Researcher: The target is a DUF493 domain-containing protein from Bacteroidota, possibly just one domain of it: MSEGTFDKLREQLELQEWPNVYLFKFIVPNTPHLLAQTTALFDETAHIQFHESSNAKFVSVSVKEMMLDVDSIIEVYNKAQKIEGIISL

The starting design is a 91-residue minibinder: DEDEEAERLIRRFMRKFEKMLAKLRLKLALAKRSGDSSAYRSIKRLMRRVFKFFLSFYKNNILEPFPDSKIAKEEYKRFVKDIDELLKELD

Structure prediction before any mutation:
Amino acid sequence: MSEGTFDKLREQLELQEWPNVYLFKFIVPNTPHLLAQTTALFDETAHIQFHESSNAKFVSVSVKEMMLDVDSIIEVYNKAQKIEGIISL
Amino acid sequence: DEDEEAERLIRRFMRKFEKMLAKLRLKLALAKRSGDSSAYRSIKRLMRRVFKFFLSFYKNNILEPFPDSKIAKEEYKRFVKDIDELLKELD
């Protein structure tokens, strides 16, 4: 994993004030194990919404969360990219 | 009922605040133990921003939507007092 993977995203996020509400959006293969890994990125206070794709092969996972800073957001994306088949939007 | 919905939102809000405060206190304690004065000052500044953010969030997302809720107003006053005490601890 290159430290530069999220450089552009970090630059964009630094343009706004933190703490703030941030919207995470992931596309995950529709399997219980991968969905559980994705929800485990967040604690029990997170507002998580799931929407299945039309062919039910994928699930859109949307999470609205209060984030302290840019580093905490990048940490979530770093953890997410270790999940097989996940797409971070 | 408006008071029931406000109370549910307040409980969720306060739980988020308490979890974030605990995380910040741990970061602050670790910076103090390591002697990292720059990190210590940065975390204190962040804590003040977080307190201001949560006060503003309460006003905009609990008080404003539930203007007739006595519970929302009472809990806001308590939260302001708690924040004032926390700010004094940072001094």
């Amino acid at each position: 994993m290159s430290e530069g993977t999220f450089d552009k995203l970090r630059e964009q996020l630094e343009l706004q004030e933190w703490p703030n509400v941030y919207l995470f959006k992931f596309i995950v293969p529709n399997t219980p194990h991968l969905l559980a890994q994705t929800t485990a990125l967040f604690d029990e206070t997170a507002h998580i919404q799931f929407h299945e794709s039309s062919n039910a092969k994928f699930v859109s996972v949307s999470v609205k969360e209060m984030m302290l800073d840019v580093d905490s957001i990048i940490e979530v994306y770093n953890k997410a990219q270790k999940i097989e088949g996940i797409i971070s939007l | 009922d408006e008071d029931e919905e406000a109370e549910r939102l307040i409980r969720r809000f306060m739980r988020k605040f308490e979890k974030m405060l605990a995380k910040l206190r741990l970061k602050l304690a670790l910076a103090k133990r390591s002697g990292d004065s720059s990190a210590y000052r940065s975390i204190k500044r962040l804590m003040r921003r977080v307190f201001k953010f949560f006060l503003s969030f309460y006003k905009n997302n609990i008080l404003e939507p539930f203007p007739d809720s006595k519970i929302a107003k009472e809990e806001y006053k308590r939260f302001v007092k708690d924040i004032d005490e926390l700010l004094k601890e940072l001094d």

What is the site like?

Modeller: The target's strands contribute N20, V21, E65, M66 and M67, and its loops add E17, W18, P19, D43, E44, T45, L68 and D69, mixing hydrophobic and acidic side chains. The binder meets them with helices 1 and 2. All structures and binding effects here are computed estimates that only experiments could confirm. Each candidate is compared with the reference, the best design so far.

Researcher: What about V50L? The binder's V50, in helix 2, rests against target P19.

Modeller: It is predicted to strengthen binding, so this becomes the reference. L50 still rests on P19, and its extra carbon may fit the proline ring more snugly. Binder F57 also reaches target V21. Binder K16 gains a salt bridge to target D43 but loses its hydrogen bond to the T45 backbone, while binder K19 leaves D43 and T45.

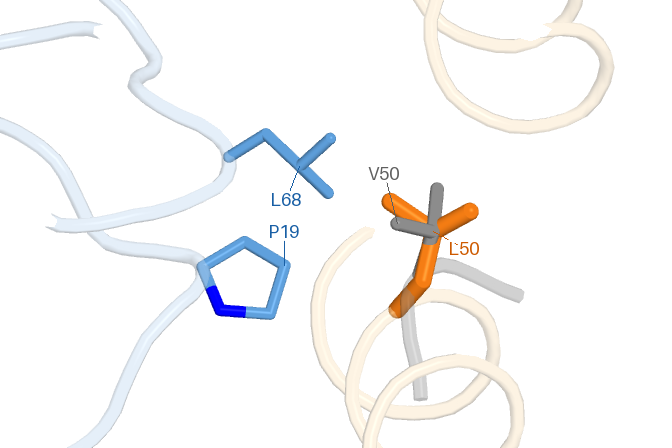
V50L beside target P19 and L68, with the old side chain gray, the new one orange and target residues blue. Here and below, any dashes link polar atoms that lie close in one sampled model; the text follows the consensus of the predictions, so the two can differ.

Researcher: And R12Y, F53S and F54Y together? R12, in helix 1, touches target T45. In helix 2, F53 lies across target P19, N20, V21 and M66, and F54 meets M66.

Modeller: That is a large predicted loss, with no reliable bound arrangement. Serine removes a broad aromatic surface and tyrosine at 54 adds a hydroxyl near the methionine. Either could hurt, but the effects cannot be separated.

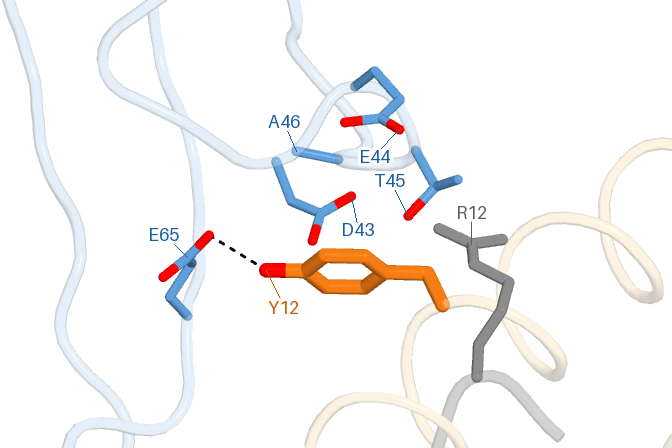
R12Y with target D43, E44, T45, A46 and E65.

Researcher: Take L46H with A72G. L46, in helix 2, only grazes target W18, P19 and L68, and A72, in helix 3, has no lasting contact.

Modeller: The pair is predicted to be beneficial, and both carry forward. H46 packs against target L68 and hydrogen-bonds to its backbone, an anchor leucine's side chain cannot provide. Binder M20 gains packing on target M66 and binder R49 on E17, though F57 lets go of V21. G72 stays off the target, so histidine is the likelier cause, but it is not isolated.

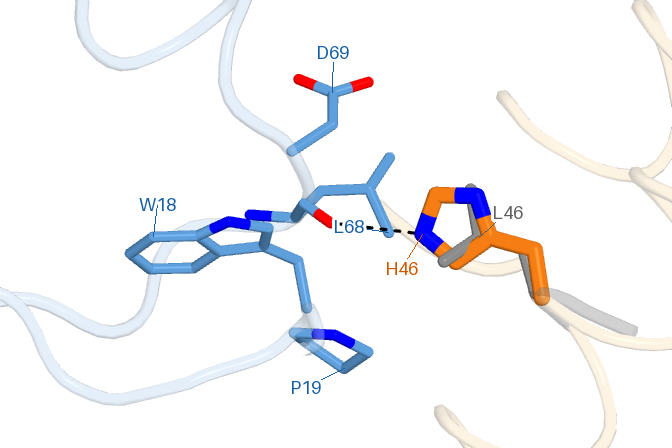
L46H with target W18, P19, L68 and D69.

Researcher: How do R12K and F57Y fare? R12 now just brushes target E44 and T45, while F57, in helix 2, sits on M66.

Modeller: Together they are predicted to weaken binding greatly. K12 forms a salt bridge with E44, and Y57 keeps M66 while hydrogen-bonding to the T45 backbone. But the binder shifts, breaking its R15 salt bridge to target E44, its M20 contact with M67 and its K23 contact with L68. The new polar bonds apparently do not repay those losses.

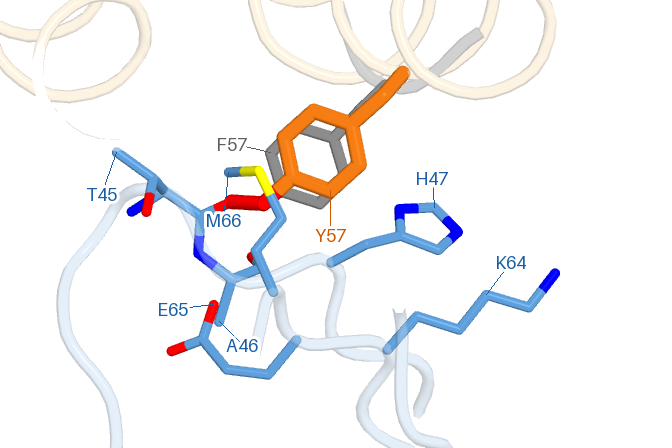
F57Y with target T45, A46, H47, K64, E65 and M66, the old binder overlaid on the new pose.

Researcher: What of K16D and K19T in helix 1? K16 forms salt bridges with target D43 and E65 and touches M66; K19 has no persistent partner.

Modeller: They are computed to be strongly unfavorable, and no dependable pose emerges. Aspartate puts a negative charge where lysine paired with acids, so repulsion is plausible, though K19T also removes a positive charge nearby.

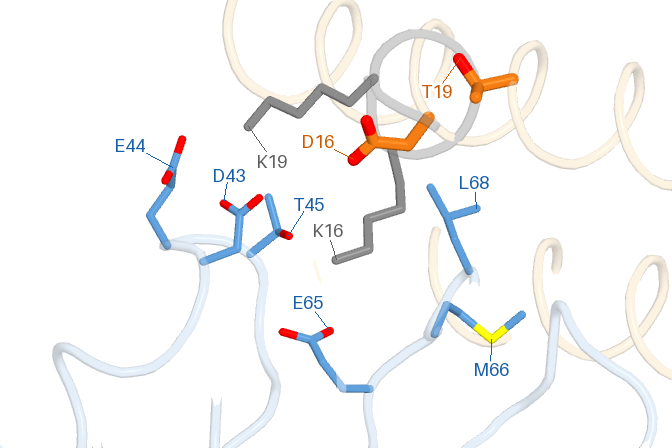
K16D and K19T with target D43, E44, T45, E65, M66 and L68.

Researcher: Suppose K16N accompanies R12Y, starting from the same K16 salt bridges and faint R12 contacts.

Modeller: That is predicted to be neutral, so the reference stands. N16 keeps only target M66. However, Y12 packs on T45 and M66 and hydrogen-bonds to E65 and the M66 backbone, while binder R15 picks up a salt bridge to D43. These may compensate for the missing lysine.

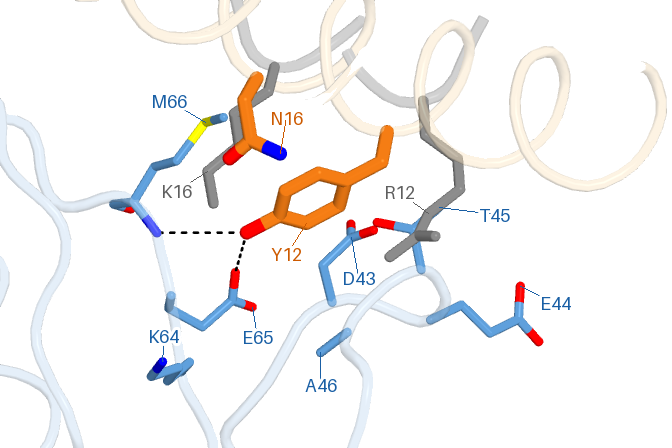
R12Y and K16N with target D43, E44, T45, A46, K64, E65 and M66.

Researcher: Consider H46W, F54V and F57I. H46 holds target L68, and both phenylalanines press on M66.

Modeller: A large loss is predicted. The binder moves: W46 packs and hydrogen-bonds with target E17 instead, V54 loses steady contact, and I57 goes to V21. Giving up the L68 anchor along with aromatic cover on M66 probably unseats helix 2.

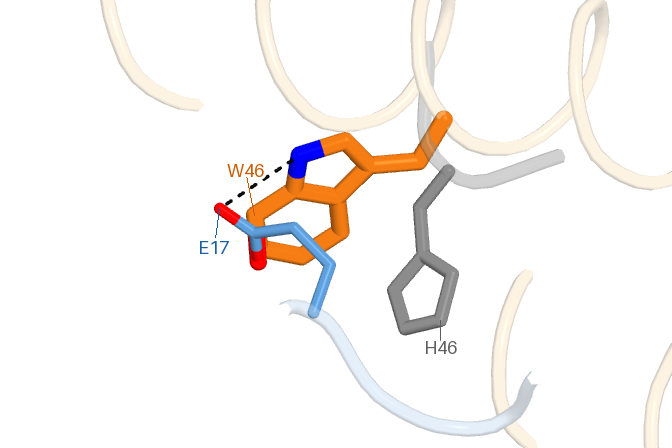
H46W with target E17, the old binder overlaid on the new pose.

Researcher: And H46W with R49L and F57V? Besides those H46 and F57 contacts, R49 in helix 2 touches target E17 and hydrogen-bonds to the W18 backbone.

Modeller: This candidate is predicted to be highly deleterious, without a trustworthy placement. Leucine cannot reproduce arginine's hydrogen bond, tryptophan may be too bulky at 46, and valine has less reach than phenylalanine. Any of these could contribute.

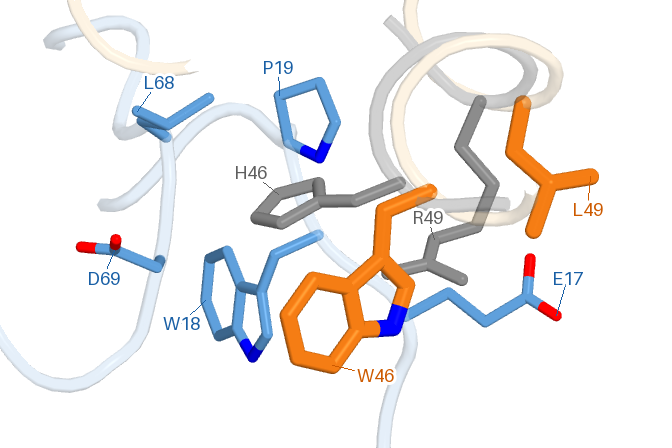
H46W and R49L with target E17, W18, P19, L68 and D69, the variant overlaid on the earlier pose.

Researcher: What happens with L24A and S38K? L24, in helix 1, leans on target L68; S38, in helix 2, makes no steady contact.

Modeller: Binding is predicted to weaken sharply. Neither new residue holds the target, and the binder slides, losing its M20 contact with target M67 and its K27 salt bridge to D69. Alanine is probably too short to cover L68, although S38K may matter too.

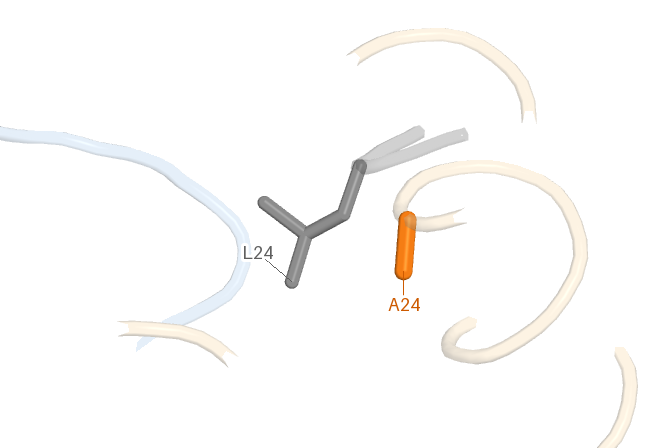
Close-up of L24A, the old binder overlaid on the new pose.

Researcher: What about F53I alone? F53 spans target P19, N20, V21 and M66.

Modeller: It is computed to be unfavorable. I53 retains only V21, and the pose shifts, costing binder R15 and K16 their respective salt bridges to target E44 and D43. Being hydrophobic seems insufficient here; the broad ring probably ties several target residues together.

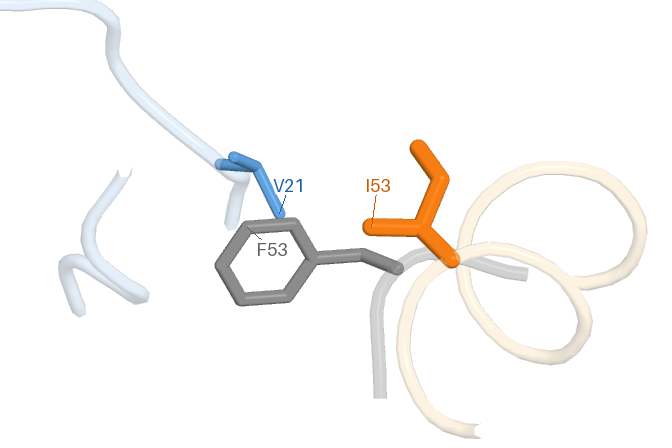
F53I with target V21, the old binder overlaid on the new pose.

Researcher: And E7A, in helix 1, where the glutamate has no regular target partner?

Modeller: Predicted binding is essentially unchanged, and the substitution is not kept. A7 also stays clear of the target, which probably explains the indifference.

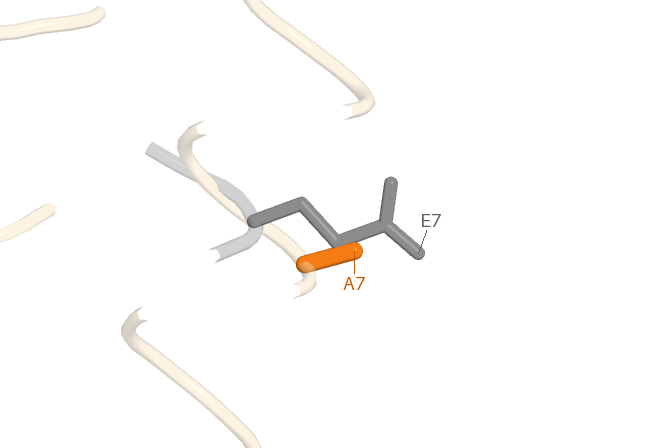
Close-up of E7A.

Researcher: Take R12K, K19R and S34A, all in helix 1. R12 skims target E44 and T45, and the other two lack stable contacts.

Modeller: They give a predicted gain and form the new reference. R19 makes salt bridges with target D43 and E44, K12 packs on E44, and binder K16 adds contact with T45. A34 remains off the target. Arginine's long reach and broad charged group plausibly suit the adjacent acids, though the credit belongs to the set.

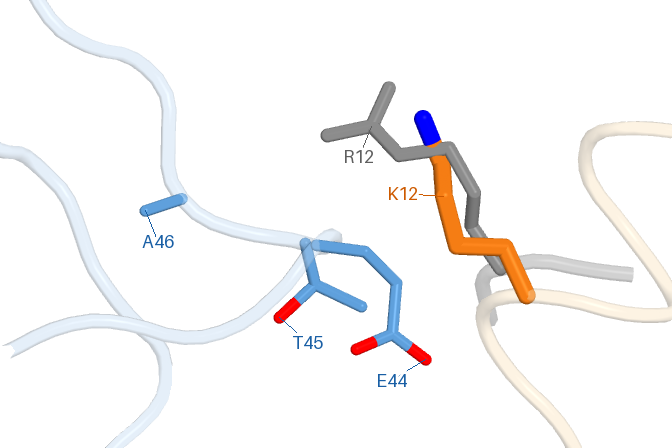
R12K with target E44, T45 and A46.

Researcher: How does F57Y do by itself, given F57's contact with target M66?

Modeller: It is predicted to be neutral, so F57 stays. Y57 still packs on M66, suggesting that the ring does the work and the hydroxyl is tolerated. This reference already contains K12, so the earlier predicted loss with R12K and F57Y appears to depend on the surrounding sequence.

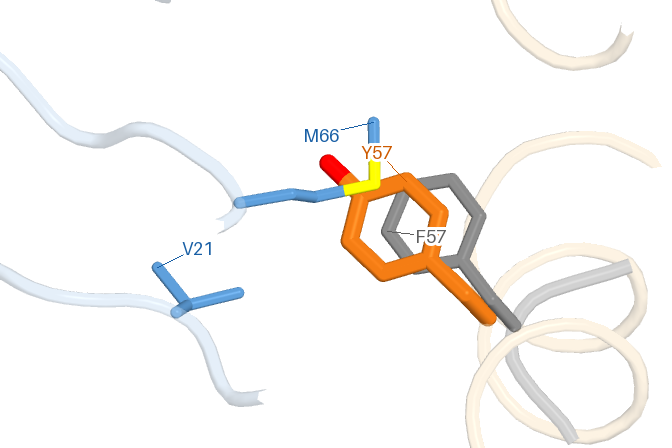
F57Y with target V21 and M66.

Researcher: And S56N, in helix 2, where serine has no sustained target contact?

Modeller: No appreciable change in binding is predicted, and the reference holds. N56 finds no partner either. Binder R19 loses its salt bridge to target E44, apparently at little cost.

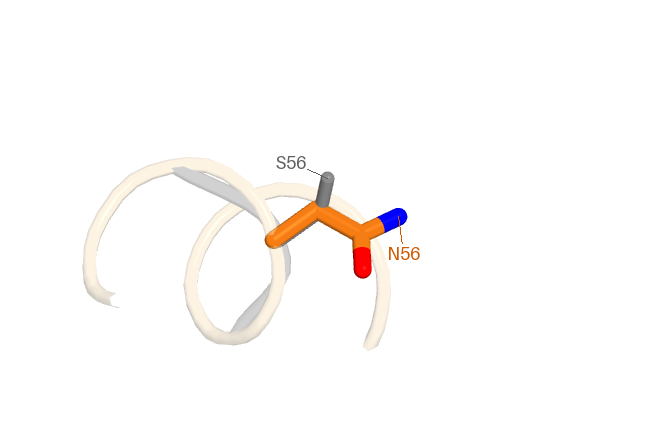
Close-up of S56N.

Researcher: What about K16I, R19W and F57Y? K16 pairs with target D43 and E65, touches T45 and M66, and hydrogen-bonds to the M66 backbone. R19 pairs with D43 and E44, and F57 contacts M66.

Modeller: The combination is predicted to be strongly deleterious. I16 and Y57 touch only M66, W19 has no steady partner, and binder K12 leaves E44. Since F57Y alone is tolerated, the likely cause is replacing both positive side chains with hydrophobic ones opposite the acids.

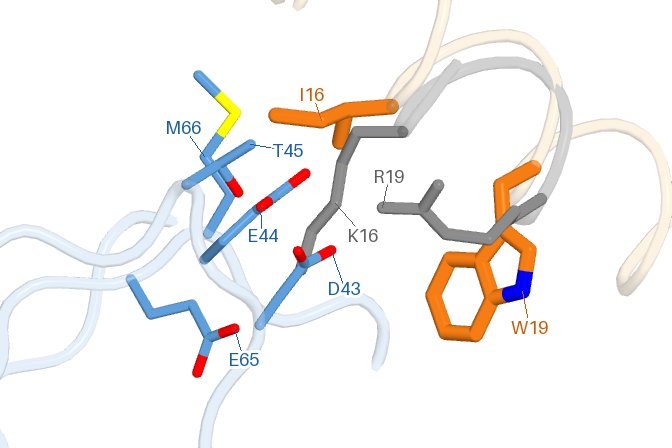
K16I and R19W with target D43, E44, T45, E65 and M66.

Researcher: And L24A with N60Q? L24 rests on target L68, while N60, in helix 2, has no consistent contact.

Modeller: The pair is predicted to weaken binding. Q60 packs and hydrogen-bonds with target H47, but A24 loses L68 and the binder shifts. Its R15 and R19 lose their respective salt bridges to E44 and D43, and its E5 approaches the like-charged E44. Both L24A candidates move and fare worse, which implicates the leucine without isolating it.

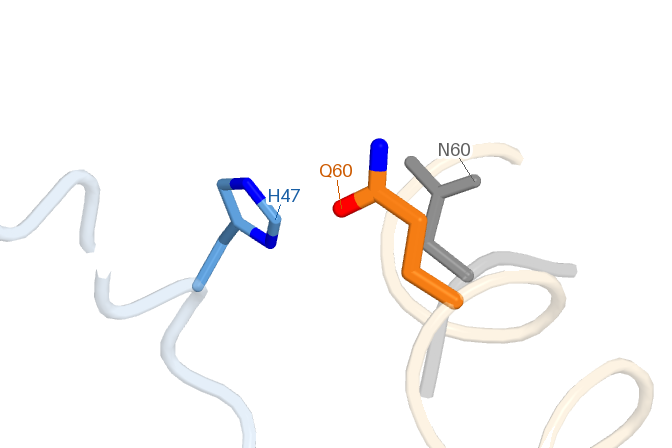
N60Q with target H47, the old binder overlaid on the new pose.

Researcher: Which design comes out best overall?

Modeller: The one carrying R12K, K19R, S34A, L46H, V50L and A72G. It is predicted to bind far better than the start, with a confidently modelled interface: DEDEEAERLIRKFMRKFERMLAKLRLKLALAKRAGDSSAYRSIKRHMRRLFKFFLSFYKNNILEPFPDSKIGKEEYKRFVKDIDELLKELD

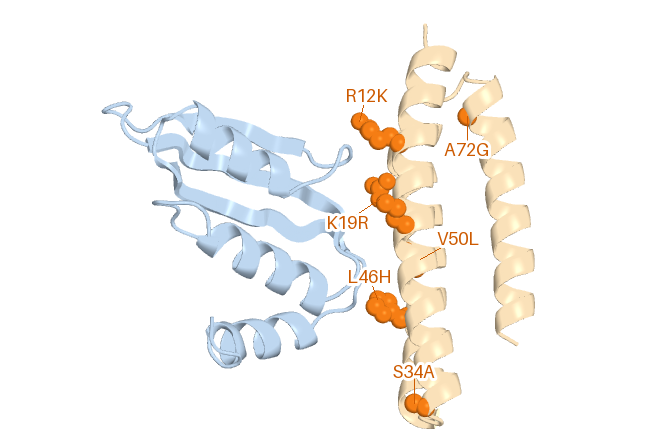
The final complex, with the target pale blue, the binder pale orange and side chains that differ from the start as orange spheres.

Researcher: So what does this target want from a binder?

Modeller: The predictions favor a hydrophobic center with charged and hydrogen-bonding edges. Binder F13, M20, F53, F54 and F57 surround target M66. The broad ring at 53 also covers P19 and N20, and 57 accepts phenylalanine or tyrosine. Leucine is preferred to valine at 50, against P19, and binder M20, K23 and L24 cover L68.

At the edges, they favor positive side chains at binder 15, 16 and 19 facing target D43, E44 and E65, with K27 opposite D69. Asparagine at 16 is tolerated alongside tyrosine at 12. Binder H46 and R49 supply hydrogen bonds to the backbones of target L68 and W18.

The changes to avoid, mostly judged from combinations, are smaller side chains at binder 24, 53, 54 or 57, tryptophan at 46, and acidic or hydrophobic replacements facing the acidic patch. New contacts that come with a displaced binder are consistently outweighed in these predictions.